The target is a DUF2202 domain-containing protein from Clostridiaceae, and the sequence used here may be just one domain of it. The site is an almost entirely helical surface that mixes small, hydrophobic, aromatic and charged side chains.

Target sequence: MYGAIRSKLDNDLTLEKMLIYAIEDEYLARTEYELALKSLGDEKPFNSIINSEVHHINWLKELLQKYNIPIPEDRSYEFLKMPSSLDEALEYGIHAEIENIEMYERFLSHSLPEDVQEVFKKLRDSSKGHLLVLKNRKEKI

The starting design is a 65-residue minibinder: MTLFELMKKVVPILKKYINSEDVYYAVFGSGAGAKRMLANVEKEFPDYPEAVEEAREAVEEFLAQ

In silico complex, binder last:
Amino acid sequence: MYGAIRSKLDNDLTLEKMLIYAIEDEYLARTEYELALKSLGDEKPFNSIINSEVHHINWLKELLQKYNIPIPEDRSYEFLKMPSSLDEALEYGIHAEIENIEMYERFLSHSLPEDVQEVFKKLRDSSKGHLLVLKNRKEKI
Amino acid sequence: MTLFELMKKVVPILKKYINSEDVYYAVFGSGAGAKRMLANVEKEFPDYPEAVEEAREAVEEFLAQ
């Protein structure tokens, strides 16, 4: 288990654990949209969403470095499969963004340093935007 | 104001000038913060300087809060 789904099993969240779960889930998001693009070509909205995931990962890397937490290797490819259709790629993305939003909302209910809180709010809000465009695209199928 | 609320405010600003689904993708799809959203809007809509300028005003107001 990895990222947001792994965090659900943890009833004793610490700052270090939350930062690790967050970057794992952003690695998953980047890989999910990479696989969609490999399967489908330069398809909206995947070609837009993937650009932001690099910045999300970099924000989290900066926090990990600041708090002296080793940056984990990206193992996201072990947990994902290539979608076989546009409909399947959208379903994967929608599920992933919902899980990501729920994870950050749970983390934001904890006491956090101000800099971490600000990043988690931006990441949650970004995922809300991604979810909206994925759902709108799926409605047109 | 949250980043998501800013994005929701910027879409109708752009839609006053731009009749395209690409407004949704440029604003919501690239969600890497307010500055990067504005940069993406500028890149995607070079032919609509009035729309871009009004969007910039909203982003600058957000960043100043």
């Amino acid at each position: 288990m990895y990222g947001a789904i792994r965090s659900k099993l943890d009833n004793d969240l610490t700052l270090e654990k939350m930062l690790i779960y967050a970057i794992e889930d952003e690695y998953l998001a980047r890989t999910e949209y990479e696989l969609a693009l490999k399967s489908l070509g330069d398809e909206k909205p995947f070609n837009s969403i993937i650009n932001s995931e690099v910045h999300h990962i970099n924000w989290l890397k900066e926090l990990l470095q600041k708090y002296n937490i080793p940056i984990p290797e990206d193992r996201s490819y072990e947990f994902l499969k290539m979608p076989s259709s546009l409909d399947e790629a959208l379903e994967y993305g929608i599920h992933a963004e919902i899980e990501n939003i729920e994870m950050y909302e749970r983390f934001l209910s904890h006491s956090l340093p101000e800099d971490v809180q600000e990043v988690f709010k931006k990441l949650r809000d970004s995922s809300k935007g991604h979810l909206l465009v994925l759902k709108n695209r799926k409605e047109k199928i | 104001m949250t980043l998501f609320e800013l994005m929701k405010k910027v879409v109708p600003i752009l839609k006053k000038y731009i009749n395209s689904e690409d407004v949704y993708y440029a604003v919501f799809g690239s969600g890497a913060g307010a500055k990067r959203m504005l940069a993406n809007v500028e890149k995607e809509f070079p032919d609509y300087p009035e729309a871009v300028e009004e969007a910039r005003e909203a982003v600058e107001e957000f960043l100043a809060q």

Everything said here about binding comes from computed structures, with nothing measured. Each trial edits the current lead, initially the starting design, and is compared with it. Edited residues always belong to the binder.

## Trial 1: positions 3 and 25

The edits are Leu3 to Val and Tyr25 to Met. Leu3, in helix 1, lies against target Asp125 and makes a backbone hydrogen bond to it. Tyr25, in helix 2, rests on target Lys44, Pro45 and Val133. The variant is expected to be a much weaker binder. It has no reliable docked position, perhaps because the smaller side chains leave gaps.

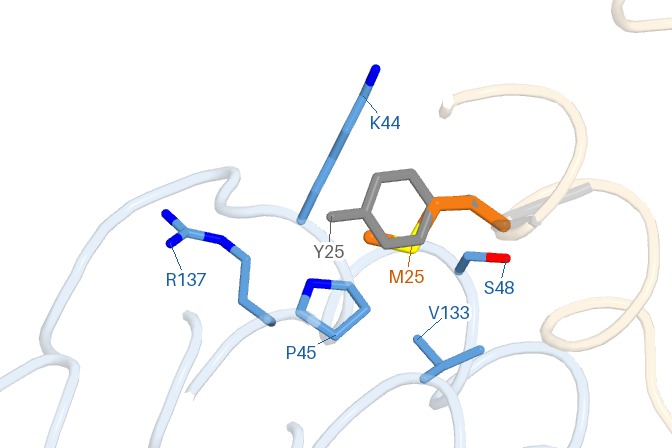
Tyr25 to Met near target Lys44, Pro45 and Val133, with the old side chain gray, the new one orange and target residues blue. Each close-up shows one of several predicted models, with close polar atoms joined by dashes; the discussion ignores those that don't recur across predictions.

## Trial 2: positions 21 and 36

Glu21 to Ile replaces a helix 2 residue salt-bridged to target Lys140. Arg36 to Ser, in helix 3, replaces one that leans on and hydrogen-bonds to target His55. A weaker binder is expected, and its placement is uncertain. Giving up either interaction could be responsible.

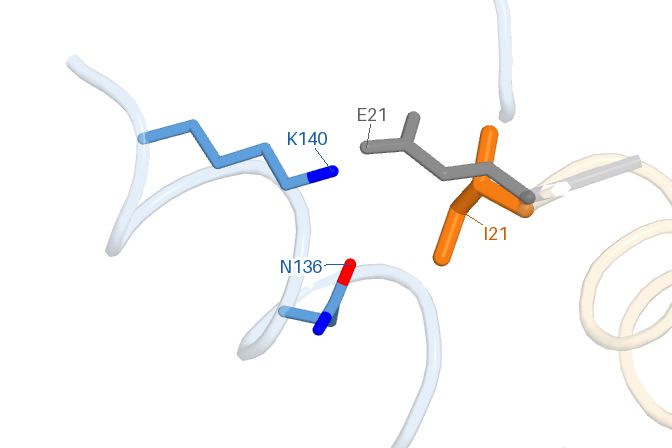
Glu21 to Ile beside target Asn136 and Lys140.

## Trial 3: positions 4 and 21

Phe4 to Leu alters a helix 1 residue that covers target Asp125, Lys128, Gly129 and Leu132. Glu21 to Asp shortens the partner of target Lys140. This pair is expected to give a far weaker binder, and no dependable complex emerges. Both edits preserve chemical character, so lost surface or reach may be the cause.

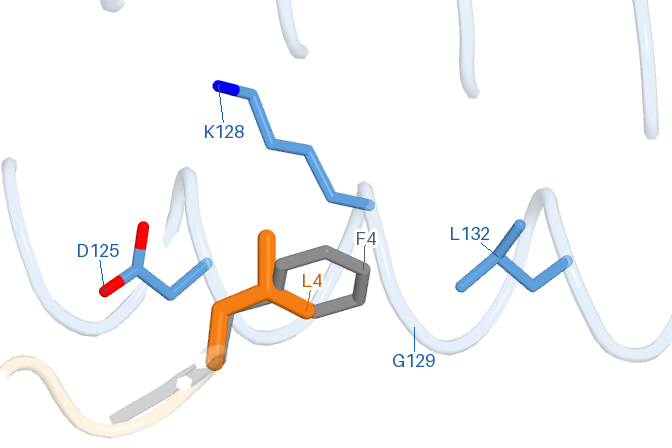
Phe4 to Leu with target Asp125, Lys128, Gly129 and Leu132.

## Trial 4: positions 21 and 36

Glu21 to His and Arg36 to Ile revisit the partners of target Lys140 and His55. The result is expected to be a much stronger binder and becomes the current lead. His21 only grazes target Asn136 and Lys140, while Ile36 sits against target His55 and Trp59. A hydrophobic side chain plausibly suits those rings, although neither edit is tested alone.

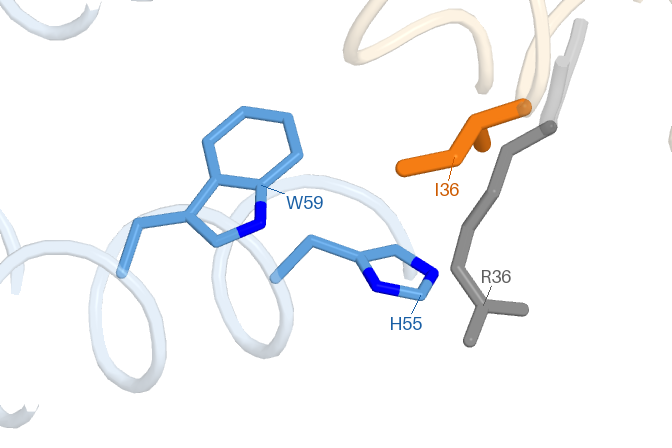
Arg36 to Ile next to target His55 and Trp59.

## Trial 5: positions 30 and 35

Ser30 to Gly removes a helix 2 side chain that brushes target Ser48 and Ser52. Lys35 to Glu reverses a helix 3 charge with no consistent target contact. The expectation is a stronger binder, so both edits carry forward. Contacts at these positions are essentially unchanged and do not explain the gain.

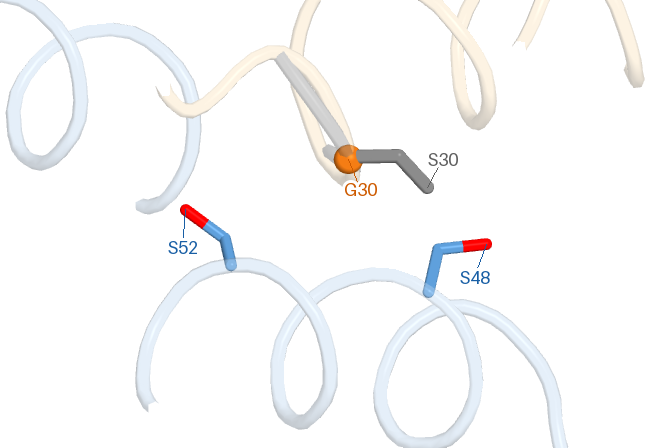
Ser30 to Gly near target Ser48 and Ser52.

## Trial 6: positions 3 and 28

Leu3 to Ile reshapes the side chain touching target Lys122 and Asp125. Phe28 to Tyr adds a hydroxyl to a helix 2 ring lying over target Gly129, Leu132 and Val133. A much weaker binder is expected. Both residues keep those neighbors, and binder Gly31 gains a backbone hydrogen bond to target Ser126, but the backbone bond between position 28 and target His130 disappears. The hydroxyl may fit this nonpolar patch poorly.

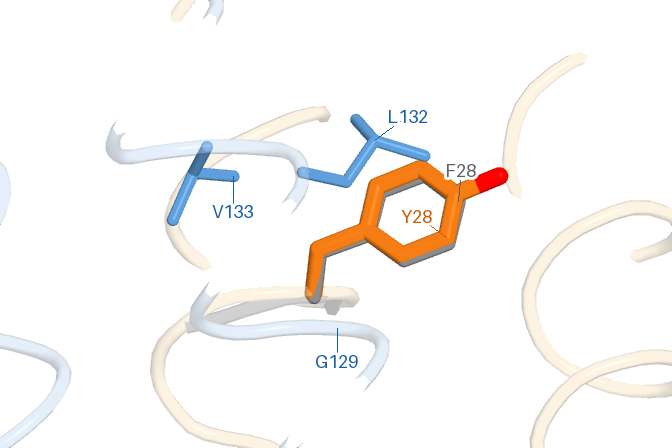
Phe28 to Tyr with target Gly129, Leu132 and Val133.

## Trial 7: positions 7 and 31

Next come Met7 to Tyr and Gly31 to Gln. Met7, in helix 1, skims target Asp125, Ser126 and Gly129, while Gly31, in the loop after helix 2, just reaches Ser126. This design is expected to be a far weaker binder. It cannot be placed reliably, possibly because there is little room for extra bulk.

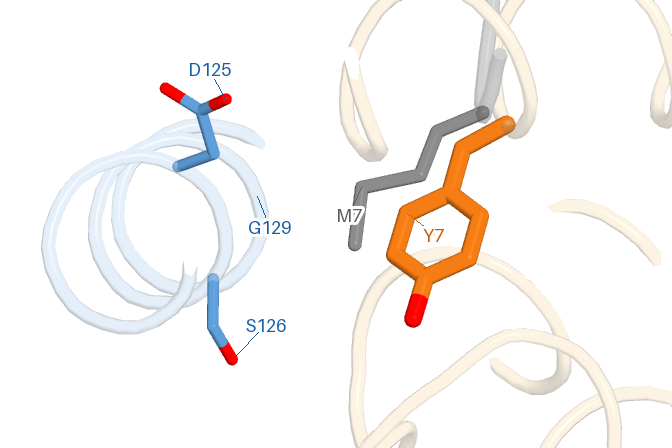
Met7 to Tyr near target Asp125, Ser126 and Gly129.

## Trial 8: positions 28 and 30

Phe28 to Met puts a flexible chain over target Gly129, Leu132 and Val133, and Gly30 to Gln adds one near target Ser48 and Ser52. Together they are expected to make a much weaker binder. Met28 keeps the packing but loses the backbone bond to target His130, and Gln30 presses on Ser48. Binder His21 also loses a hydrogen bond to target Lys140, and binder Ala32 its contact with target Trp59, suggesting that the whole binder shifts.

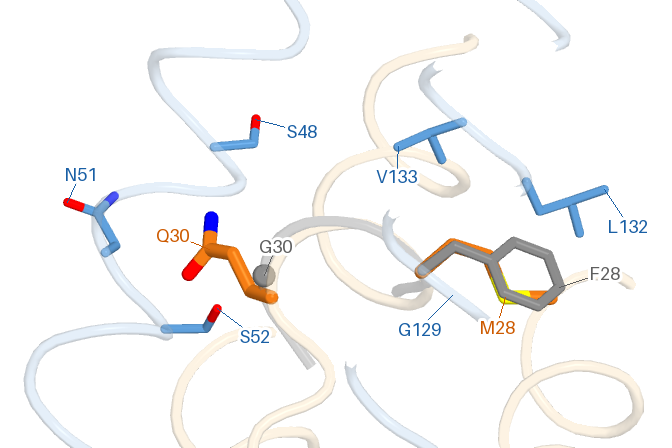
Phe28 to Met and Gly30 to Gln with target Ser48, Ser52, Gly129, Leu132 and Val133.

## Trial 9: positions 31 and 32

Gly31 to Leu and Ala32 to Leu enlarge adjacent loop residues. Gly31 lies by target Ser126, and Ala32 contacts target Ser52, His55 and Trp59. The expected result is a much weaker binder, with no convincing docking. The leucines may crowd the target, or the loop may need a backbone shape that favors glycine.

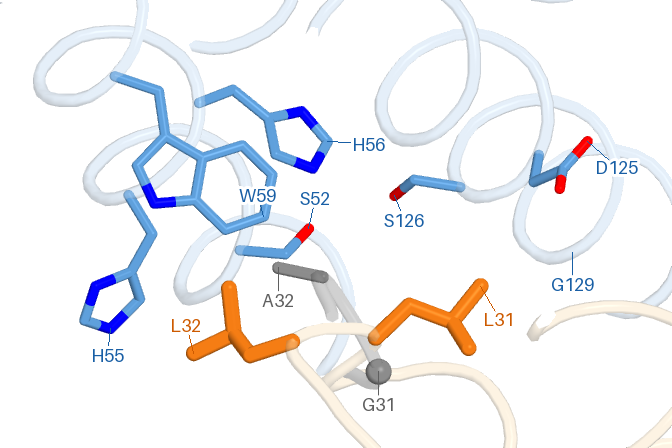
Gly31 to Leu and Ala32 to Leu near target Ser52, His55, Trp59 and Ser126.

## Trial 10: positions 24 and 28

Tyr24 to Glu and Phe28 to Leu remove two rings from helix 2. Both touch target Leu132 and Val133, with Tyr24 also reaching Asn136 and Phe28 reaching Gly129. Expected to be a stronger binder, this variant takes over as the current lead. Glu24 only brushes Val133, while Leu28 retains the packing and the backbone bond to target His130. Leucine may fit more comfortably, though the gain could equally come from position 24.

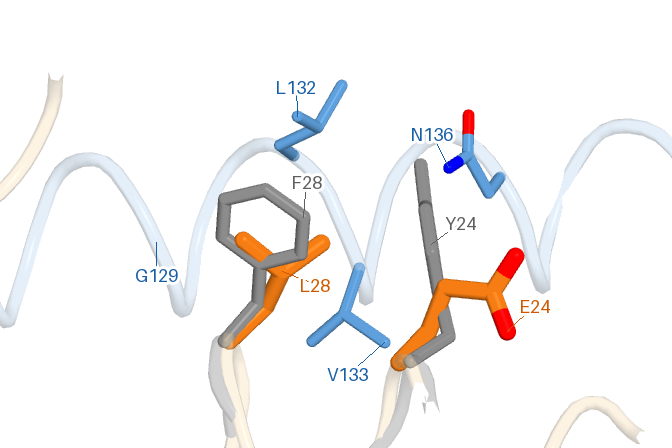
Tyr24 to Glu and Phe28 to Leu with target Gly129, Leu132, Val133 and Asn136.

## Trial 11: positions 31 and 32

Gly31 to Tyr adds a ring beside target Ser126, and Ala32 to Gly removes the methyl facing target Ser52, His55 and Trp59. A far weaker binder is expected, and the prediction settles on no clear arrangement. Crowding at 31 and lost packing at 32 are both plausible causes.

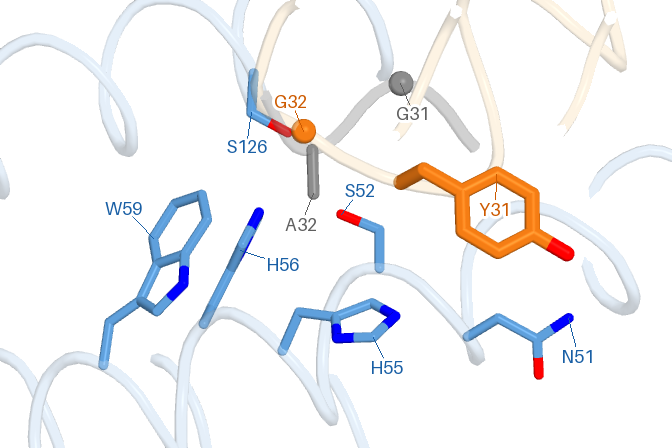
Gly31 to Tyr and Ala32 to Gly near target Ser52, His55, Trp59 and Ser126.

## Trial 12: positions 3 and 29

Leu3 to Arg brings a positive charge to the contact with target Lys122 and Asp125. Gly29 to Ile changes a helix 2 residue whose backbone hydrogen-bonds to target His130. This variant is expected to be a much weaker binder. Its placement is unreliable, but a branched side chain at 29 could prevent the close approach that bond requires.

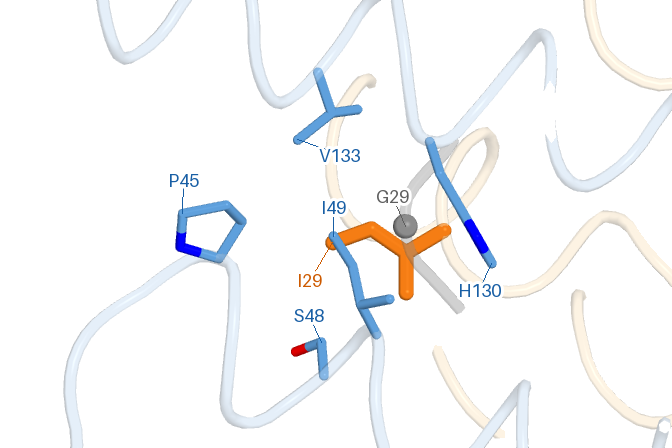
Gly29 to Ile among target Pro45, Ser48, Ile49, His130 and Val133.

## Trial 13: positions 24 and 36

Glu24 to Asn neutralizes a residue at the edge of target Val133, and Ile36 to Val trims the side chain on target His55 and Trp59. The edits are expected to yield a far weaker binder, without a trustworthy complex. Lost charge or packing may contribute, but the earlier contacts hardly explain so large a drop.

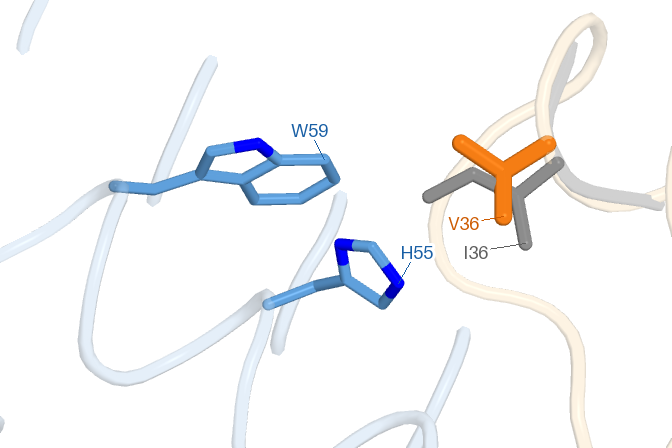
Ile36 to Val beside target His55 and Trp59.

## Trial 14: positions 29 and 31

Gly29 to Leu and Gly31 to Thr add side chains where the binder's backbone meets target His130 and passes target Ser126. A much weaker binder is expected. No well-defined docking remains, which would fit a stretch of chain lying too close to the target to take side chains.

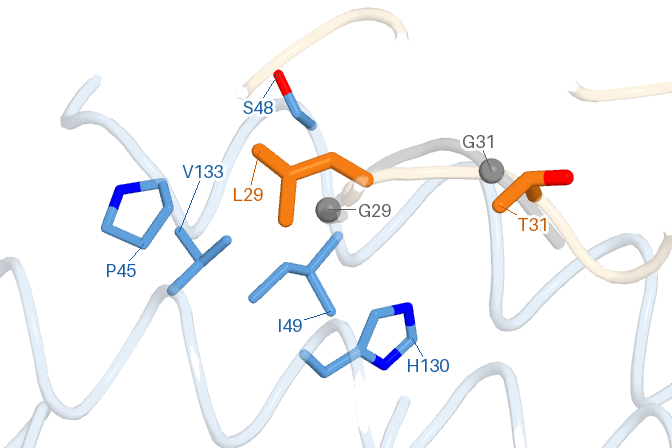
Gly29 to Leu and Gly31 to Thr with target Pro45, Ser48, Ile49 and His130.

## Trial 15: positions 3 and 36

Leu3 to Phe enlarges the residue on target Lys122 and Asp125, while Ile36 to Pro changes the one on target His55 and Trp59. The variant is expected to bind about as well as the current lead, which stays. Phe3 contacts target Asp125 and Ser126, and Pro36 still meets both rings. Binder Gly31 and Ala32 gain backbone hydrogen bonds to target Ser126 and His56, respectively. Binder Thr2, however, loses its hydrogen bond to Asp125, and binder Leu28 its contact with target Val133, so the changes may cancel.

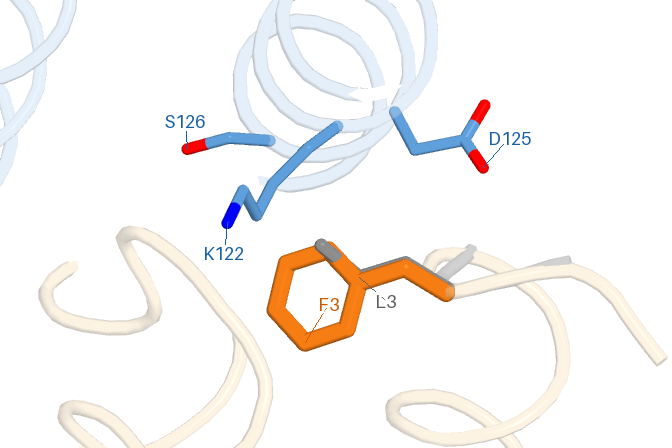
Leu3 to Phe near target Lys122, Asp125 and Ser126.

## Trial 16: positions 4 and 36

Phe4 to His puts a smaller, more polar ring by target Asp125, Lys128, Gly129 and Leu132. Ile36 to Leu moves the branch point of the side chain against target His55 and Trp59. The expectation is a much weaker binder, whose position is unresolved. Since the other variant lacking Phe4 also fares badly, losing that ring is a reasonable suspect.

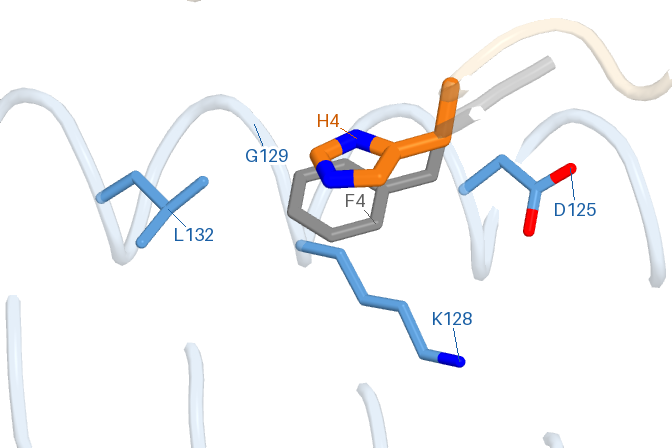
Phe4 to His with target Asp125, Lys128, Gly129 and Leu132.

## Trial 17: positions 22 and 25

Asp22 to Lys reverses a helix 2 charge paired with target Lys44, and Tyr25 to Arg replaces the ring on target Lys44, Pro45 and Val133. This is expected to be a far weaker binder. It finds no dependable seat, perhaps because two positive side chains now face Lys44 in place of a salt bridge and ring packing.

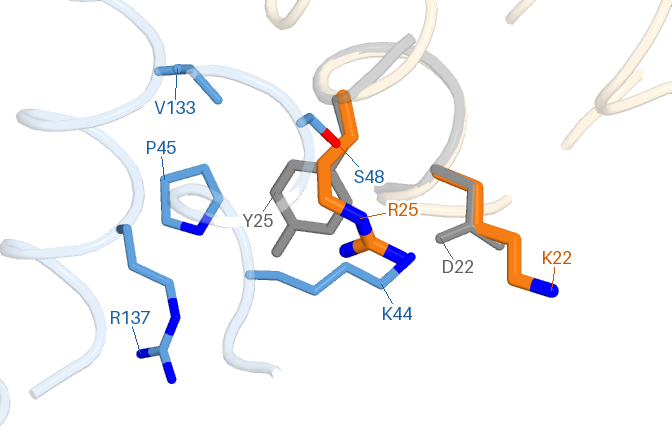
Asp22 to Lys and Tyr25 to Arg, overlaid on the current lead's pose, near target Lys44, Pro45, Val133 and Arg137.

## Trial 18: positions 29 and 31

Gly29 to Tyr places a ring on the residue hydrogen-bonded to target His130, and Gly31 to Thr adds a branched side chain by target Ser126. A much weaker binder is expected, with no credible bound arrangement. As with the other replacements of these glycines, lack of space is a likely reason.

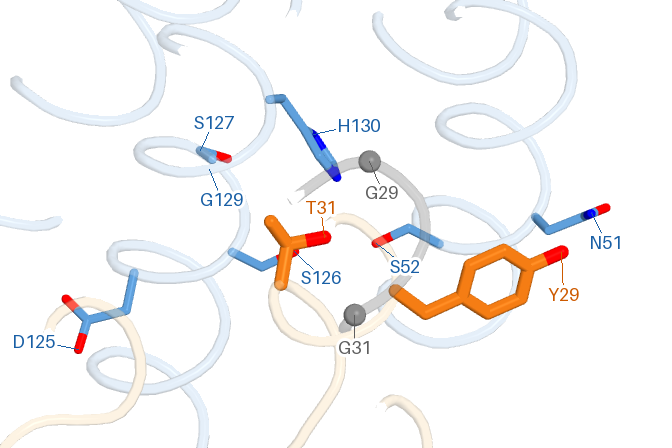
Gly29 to Tyr and Gly31 to Thr, overlaid on the current lead's pose, near target Ser52, Ser126, Gly129 and His130.

## What the target wants

The best design overall is the one from trial 10: MTLFELMKKVVPILKKYINSHDVEYAVLGGGAGAEIMLANVEKEFPDYPEAVEEAREAVEEFLAQ

It carries Glu21 to His, Tyr24 to Glu, Phe28 to Leu, Ser30 to Gly, Lys35 to Glu and Arg36 to Ile. Its interface is confidently predicted, and it is expected to be a much stronger binder than the starting design.

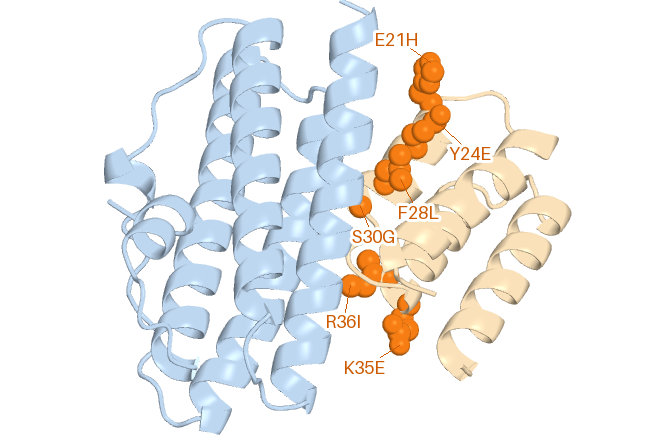
The final complex, with the target pale blue, the binder pale orange and side chains that differ from the start as orange spheres.

Because the edits come in pairs, preferences at single positions are inferences. The predictions favor a hydrophobic center, with binder Phe4 and Leu28 around target Gly129 and Leu132, and binder Tyr25 spanning target Pro45 and Val133. At binder position 36 they favor a nonpolar side chain against target His55 and Trp59. Isoleucine serves and proline appears tolerated, while valine and leucine occur only in unfavorable pairs. Polar contacts surround this center: binder residues 2 to 4 hydrogen-bond to target Asp125, binder Asp22 pairs with target Lys44, and binder His21 bonds to target Lys140.

The predictions also favor keeping binder residues 29 to 32 small, as three glycines and an alanine, with the backbone at 28 and 29 bonded to target His130. They argue against bulk in that stretch, smaller replacements for binder Phe4 or Tyr25, and positive charge facing target Lys44.